# A nanobody against a TOBE domain-containing protein

Let's begin with an arginine. It sat in a loop near the start of our target, a TOBE domain-containing protein from Thalassospira, where it offered both a positive charge and a long side chain to pack against. Our binder was a 119-residue nanobody. Nothing here was measured: the structures were computed, and each effect reflects a model's assessment of the interface.

Target sequence: MNLLPGQAIGRDDIKSVGIRPEHLETHMENGKWAARAGVIENLGSDTVVYMETDDFGSVTVRLPGHHPLRTGDRVFLTPDEKHLHLFGKDGRKIHAKDALSAPAT

Starting nanobody: EVQLVESGGGVVQPGGSLRLSCAASGSISSNFDMAWYRQAPGKQRELVALITSRGYTYSADSVKGRFTISRVNAKDTVYLQMNSLRPEDTALYYCYMGLFFTRNGPDYWGQGTLVTVSS

Predicted starting complex, target first:
């Protein structure tokens, strides 16, 4: 799981945010976090890319299948908000509730 | 302009319940995340609970299982149901509305409503 500082979402009341590699979307045009593609590992059915974000350190992204991404490409990463893990300044998890269990009203 | 008005604070005994409400002006709340923060004397303001524009909720470890955040977009209102209240829950509770996950997004704050849990 990737771990970024709370500043990645603009929160100084949040110590860190976690996001799994498969829950980061990669786009060439826009997104939440600007990055450059580093090492690319083709694992057959998946491609793993080690990204260097401009401001928040390194992250790993897992893409399904073969991807035409090349080392040095400028990309933009967008986390899936329903899969974000939040950690308070005390290091304790801020507990998410599954959206599929959300009440109808 | 956008205003957030909290209500529902008061004095309650330990183990009691309160329900906080926060109404947003401008009919724009459905586009935003909403949250409750609290600040006790001598402490930093902390996130208590968050409900995203799409209805996902988050709760601080200290209130998990006791507090429930909800929203009714048609009323531009967020609620905090506080059960099993403890003296350590005593604080000024602030309503937040904004783009919680966006660095340069708008943030709006209420003036706060006081909750006192006295034993």
């Amino acid at each position: 799981m990737n771990l970024l500082p709370g500043q990645a979402i603009g929160r100084d009341d949040i110590k860190s945010v976690g996001i799994r590699p498969e829950h980061l979307e990669t786009h060439m045009e826009n997104g939440k976090w600007a990055a450059r593609a580093g090492v690319i590992e083709n694992l057959g059915s998946d491609t793993v890319v080690y990204m260097e974000t401009d401001d928040f350190g390194s992250v790993t992204v897992r893409l399904p299948g073969h991807h035409p991404l090349r080392t040095g490409d400028r990309v933009f990463l967008t986390p899936d908000e329903k899969h974000l893990h939040l950690f308070g300044k005390d290091g304790r998890k801020i507990h998410a509730k599954d959206a599929l269990s959300a009440p109808a009203t | 302009e956008v205003q957030l008005v909290e209500s529902g604070g008061g004095v309650v005994q330990p183990g009691g319940s309160l329900r906080l409400s926060c109404a947003a002006s401008g009919s724009i709340s459905s586009n935003f995340d909403m949250a409750w923060y609290r600040q006790a004397p001598g402490k930093q303001r902390e996130l208590v609970a968050l409900i995203t524009s799409r209805g996902y909720t988050y709760s601080a470890d200290s209130v998990k299982g006791r507090f429930t955040i909800s929203r009714v977009n048609a009323k531009d209102t967020v609620y905090l149901q506080m059960n099993s209240l403890r003296p350590e829950d005593t604080a000024l509770y602030y309503c937040y509305m904004g783009l919680f996950f966006t660095r340069n997004g708008p943030d709006y704050w209420g003036q706060g409503t006081l909750v006192t849990v006295s034993s």

Numbering runs sequentially along each chain, not by an antibody scheme. The arginine was target Arg11, and the nanobody's CDR3 loop gathered around it and nearby Ile9. CDR2 lay along the target strand running through His95 and Lys97. A script chose the mutations, and each design was compared with the parent sequence, meaning the best one so far.

## Y96S and F101E

The first design paired Y96S with F101E in CDR3, and predicted affinity fell sharply. Tyr96 had rested against target Arg11, and Phe101 against Ile9, Glu81, Leu84 and Leu86. A glutamate among greasy residues and beside another acid was plausibly unwelcome, but the variant had no reliable pose, and serine may share the blame.

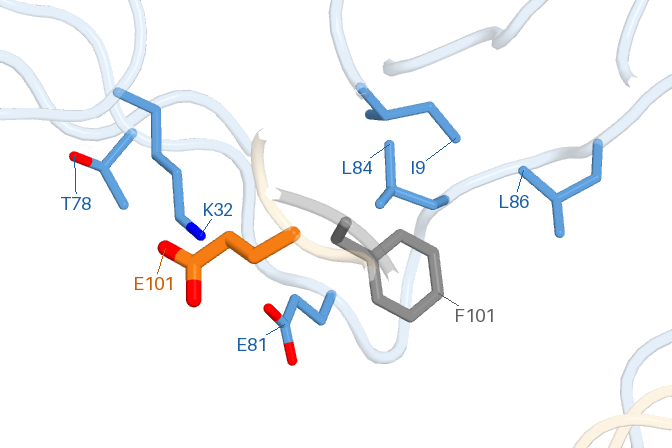
F101E laid onto the parent pose, with the old side chain gray, the new one orange and target residues, including Ile9, Glu81 and Leu86, blue. These views use one predicted model apiece and draw its polar contacts as dashes; the text counts only contacts that most of the models share.

## Y56Q, Y58Q and T102I

Y56Q and Y58Q in CDR2, with T102I in CDR3, brought a large predicted loss. Tyr56 had touched target Lys82 and Ala99, while Tyr58 had covered Leu86 and Ala96 and hydrogen-bonded to the Glu81 backbone. Thr102 had hydrogen-bonded to target Lys32. Two rings and that threonine hydroxyl went together, so we could not separate their effects.

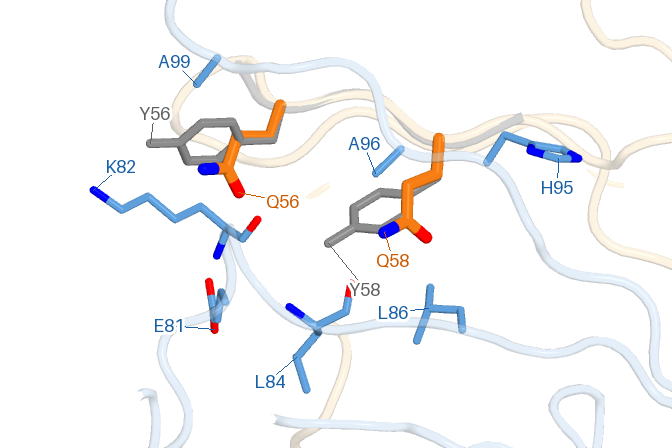
Y58Q and Y56Q on the parent pose, near target Lys82, Leu86, Ala96 and Ala99.

## F100G, F101L and R103F

With F100G, F101L and R103F, all in CDR3, computed binding went down steeply. Phe100 had nestled against target Ile9, Arg11 and Ile14. Arg103 had lain along Ala8, Ile9, Gly10 and Phe56, forming a salt bridge with Asp55. Removing both phenylalanines and that charge probably stripped away much of the loop's grip.

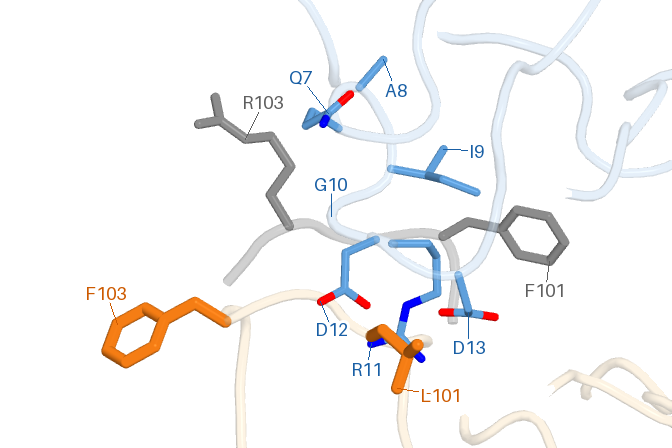
R103F and F101L on the parent pose, beside the target stretch from Gln7 to Asp13.

## S59Q

S59Q, alone in CDR2, was predicted to destabilize the complex, though less severely. Ser59 had paired backbone to backbone with target His95. Glutamine could in principle do the same, so that contact did not explain the result. Perhaps the longer side chain fitted poorly, but the model could not place this variant with confidence.

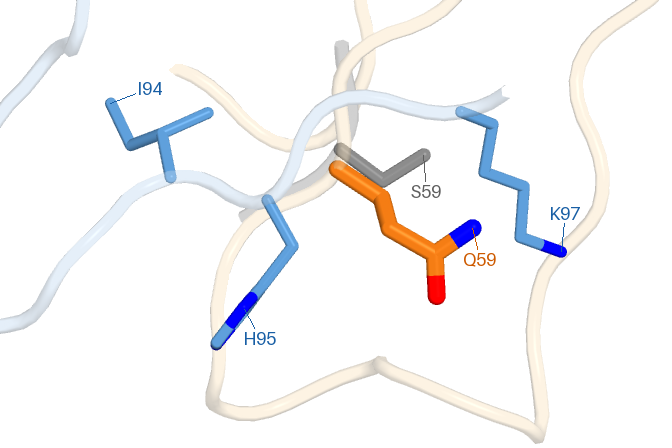
S59Q beside target Ile94, His95 and Lys97.

## F100A

Next came F100A, and predicted affinity fell a long way. Alanine's methyl group could hardly span target Ile9, Arg11 and Ile14 as the ring had. Because this CDR3 mutation stood alone, it suggested that the patch needed a large nonpolar partner.

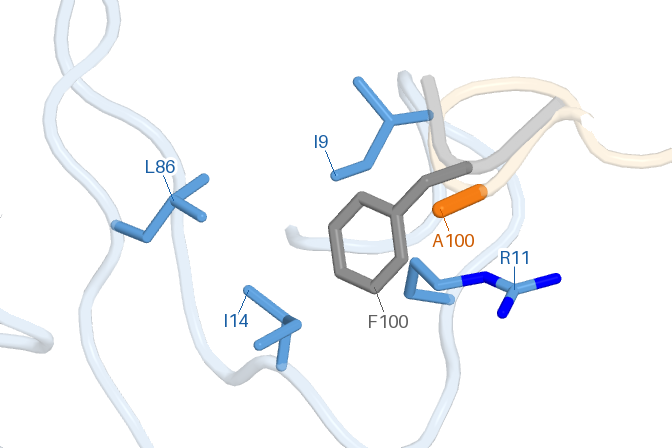
F100A on the parent pose, facing target Ile9, Arg11 and Ile14.

## T102V

T102V produced a large predicted loss. Valine has nearly the shape of threonine, with a methyl in place of the hydroxyl. The likely cost was therefore the hydrogen bond to target Lys32, although the hydroxyl might also have helped to shape CDR3.

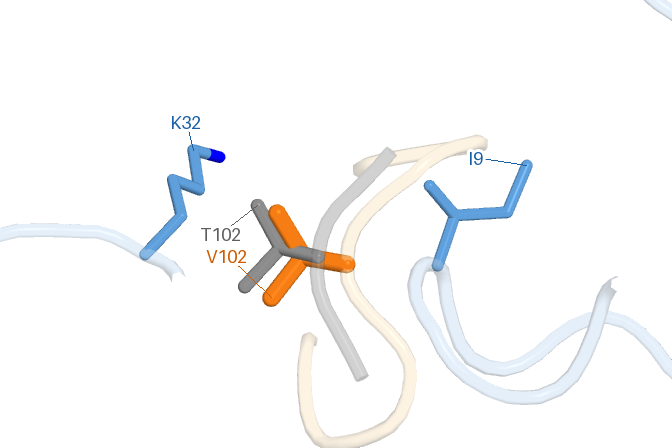
T102V on the parent pose, near target Ile9 and Lys32.

## F101L

When F101L was tried by itself, computed binding went far down. Leucine kept the position hydrophobic, yet that was not enough. The broad, flat ring presumably fitted among target Ile9, Glu81, Leu84 and Leu86 in a way that a smaller, branched side chain could not.

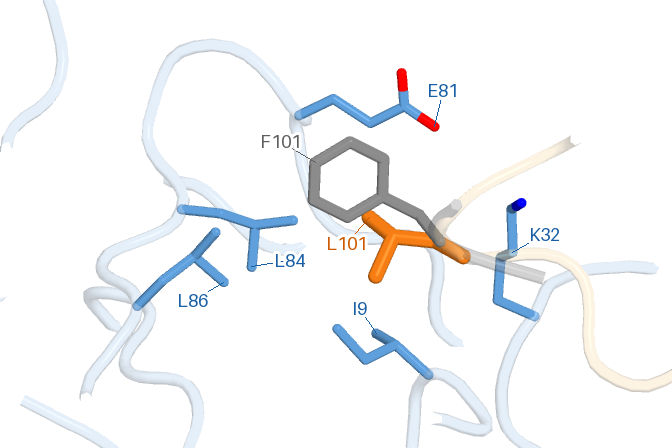
F101L on the parent pose, among target Ile9, Glu81, Leu84 and Leu86.

## Y96M and F101R

Y96M with F101R was predicted to destabilize the complex greatly. Methionine removed the ring beside target Arg11. Arginine might have paired with Glu81, but it also brought charge to a mostly nonpolar patch near Lys32. No dependable pose emerged, and losing Phe101 could have sufficed.

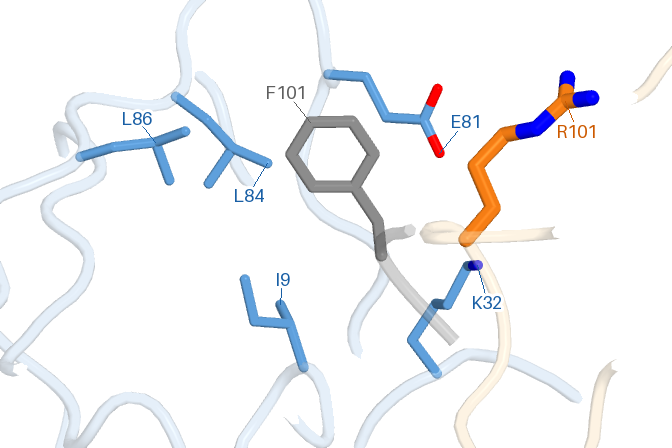
F101R on the parent pose, with target Lys32, Glu81, Leu84 and Leu86.

## Y56T, T57S and T102Y

Predicted affinity fell heavily with Y56T, T57S and T102Y. Both CDR2 side chains shrank, although serine could still have made Thr57's backbone bond to target Lys97. Tyrosine at 102 offered a hydroxyl, but probably too far out to meet Lys32 as before. No one mutation could be singled out, and we still had the starting sequence as parent.

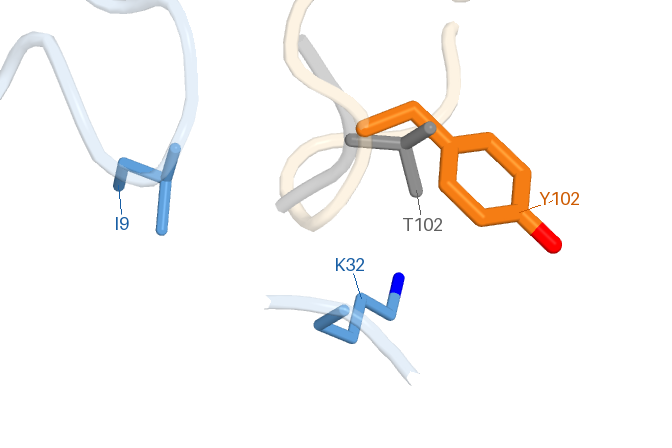
T102Y on the parent pose, near target Ile9 and Lys32.

## T57L, Y58F and S59T

Three neighboring CDR2 mutations, T57L, Y58F and S59T, gave a predicted gain. Leu57 kept the backbone bond to target Lys97 and added packing against Lys97 and Ala99. Phe58 gave up the hydrogen bond to Glu81 but stayed on Leu86 and Ala96, while Thr59 preserved the pairing with His95. Nanobody Tyr56 also picked up target Asp98.

Extra nonpolar contact along an intact strand pairing was a plausible explanation, though the credit belonged to the trio. This design became the parent sequence.

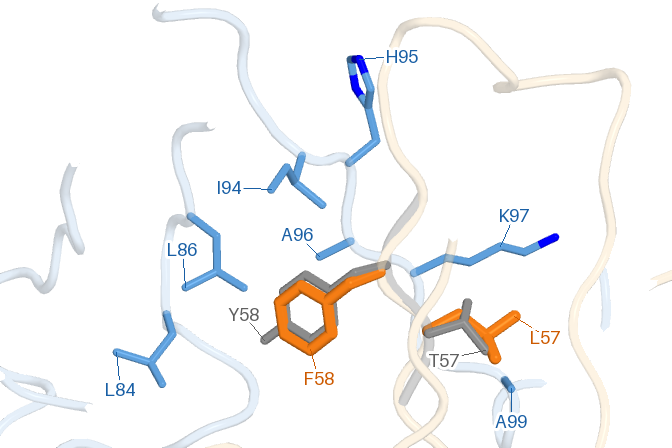
Y58F and T57L beside target Leu86, Ala96, Lys97 and Ala99.

## R103P

R103P sent computed binding sharply down. In the parent sequence, Arg103 had touched target Ile9, Gly10 and Phe56 and paired with Asp55. Proline has neither the reach nor the charge, and it constrains the backbone, so lost contacts or a distorted CDR3 could have been responsible.

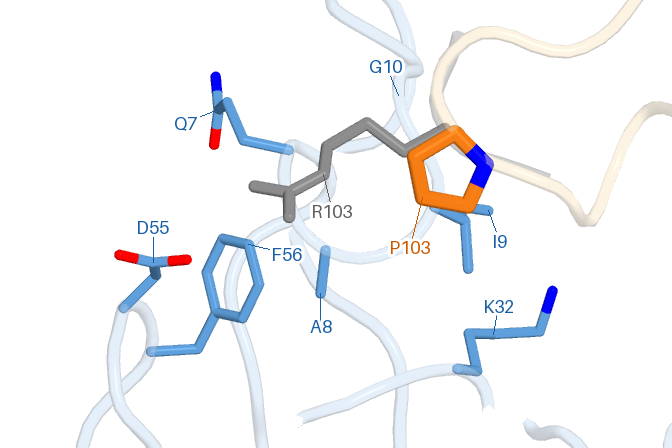
R103P on the parent pose, near target Ile9, Gly10, Asp55 and Phe56.

## Y56I and T102D

Combining Y56I with T102D led to a large predicted loss. Tyr56 had been lying against target Lys82 and Asp98, and Thr102 had bonded to Lys32. Aspartate might seem a natural partner for lysine, but no trustworthy pose supported that pairing. This design alone could not tell us which mutation was costly.

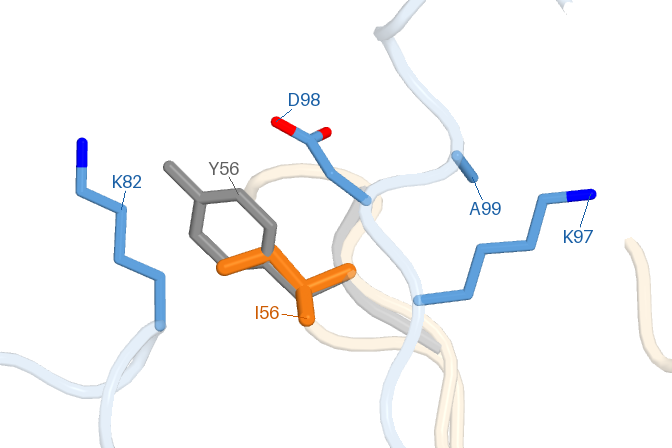
Y56I on the parent pose, near target Lys82 and Asp98.

## Y56I and D107E

Combining Y56I with D107E was predicted to stabilize the complex. Ile56 kept the contacts with target Lys82 and Asp98, so a ring was not essential there, which cast suspicion on T102D in the previous design. In CDR3, the longer Glu107 maintained the salt bridge to target Arg11.

The surroundings shifted too. Framework Tyr37 gained a hydrogen bond to Arg11, and Thr52 in CDR2 now bonded to and leaned on target Glu81. Meanwhile, Arg11 lost its packing with Tyr96 and a backbone bond with Phe100, and Arg103 left target Phe56. Neither mutation was isolated, and both entered the parent sequence.

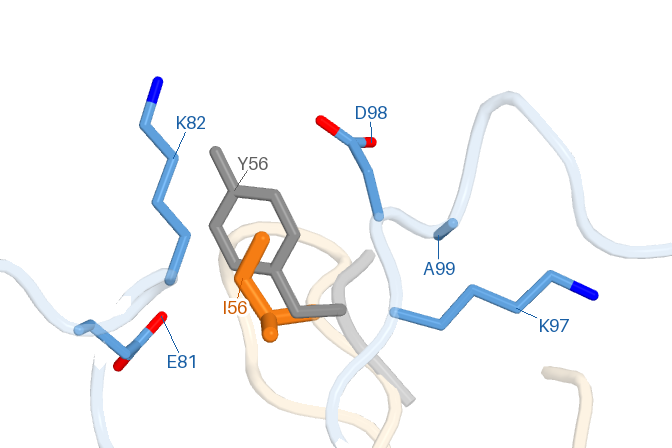
Y56I with target Glu81, Lys82, Lys97, Asp98 and Ala99.

## F32N

With F32N in CDR1, predicted affinity rose. Neither the phenylalanine nor the asparagine made steady contact with the target, and elsewhere Phe101 lost its contact with target Leu86. The contacts thus left the gain unexplained, though an indirect effect on loop shape was possible. We carried Asn32 forward.

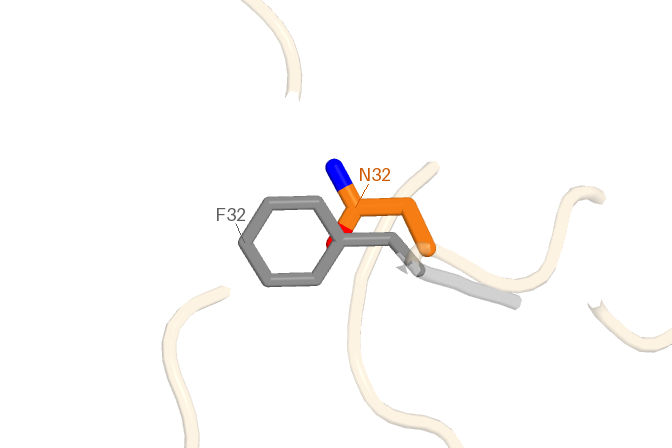
F32N, with no target residue close enough to be drawn.

## I51W, T59L and F100D

Computed binding went down markedly with I51W, T59L and F100D. Ile51 in CDR2 had no lasting target contact, while Thr59 had paired with target His95 and Phe100 had covered Arg11 and Ile14. Aspartate offered Arg11 a complementary charge but, like alanine earlier, removed the ring. The two bulkier CDR2 residues may have added to the loss.

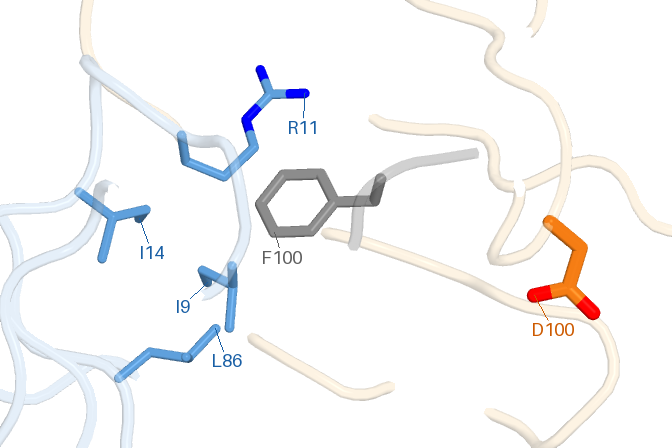
F100D on the parent pose, facing target Ile9, Arg11 and Ile14.

## T52K

T52K caused a large predicted loss. Thr52 had hydrogen-bonded to target Glu81 at close quarters. Lysine carried the opposite charge to that glutamate, but was perhaps too long for the space. Without a credible pose, that remained an inference.

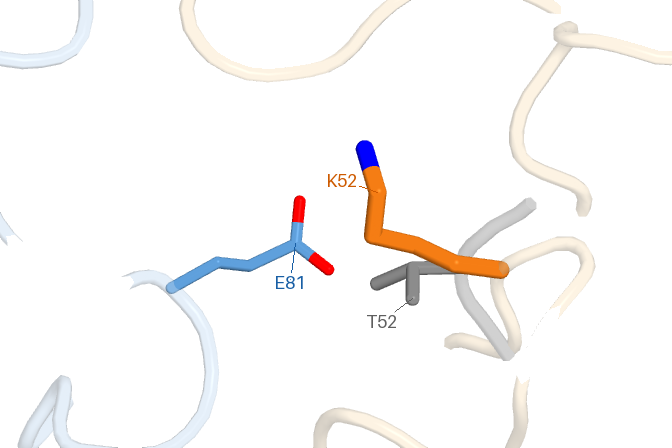
T52K on the parent pose, beside target Glu81.

## What this target wants from a binder

The best design carried F32N, Y56I, T57L, Y58F, S59T and D107E. Its predicted binding was far better than at the start, although the modelled interface was only moderately confident.

Final nanobody: EVQLVESGGGVVQPGGSLRLSCAASGSISSNNDMAWYRQAPGKQRELVALITSRGILFTADSVKGRFTISRVNAKDTVYLQMNSLRPEDTALYYCYMGLFFTRNGPEYWGQGTLVTVSS

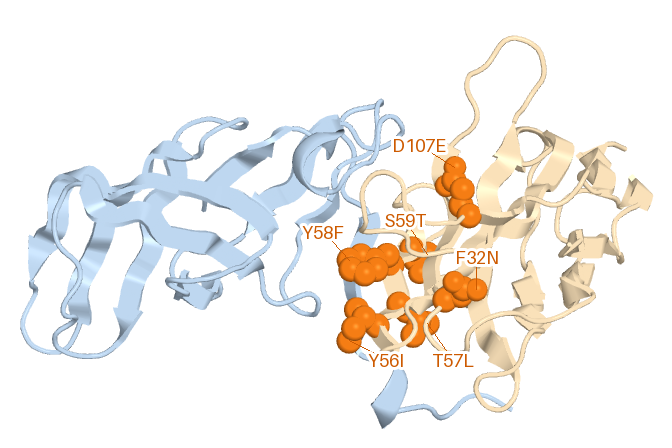
The whole final complex, with the target pale blue, the nanobody pale orange and the side chains that differ from the start as orange spheres.

So what did the predictions favor? In CDR3, they favored phenylalanine at both 100 and 101, the first against target Arg11 and Ile14, the second against Ile9, Glu81 and Leu84. Arg11 ended up with a salt bridge from Glu107 and hydrogen bonds from Tyr37 and Tyr96. Thr102 and Arg103 were worth keeping, even though their early bonds to target Lys32 and Asp55 were absent from the final model.

In CDR2, they favored backbone pairing with target His95, Lys97 and Ala99, supported by nonpolar side chains at 56, 57 and 58. Small hydroxyl-bearing residues suited 52 and 59. Away from the interface, asparagine was preferred at nanobody position 32.

The predictions argued against shrinking either CDR3 phenylalanine, losing the threonine at 102, putting proline at 103, or placing long side chains at 52 and 59. And an opposite charge on the target was not reason enough to add one to the binder: every design that traded a ring or a threonine for a charged residue lost predicted affinity.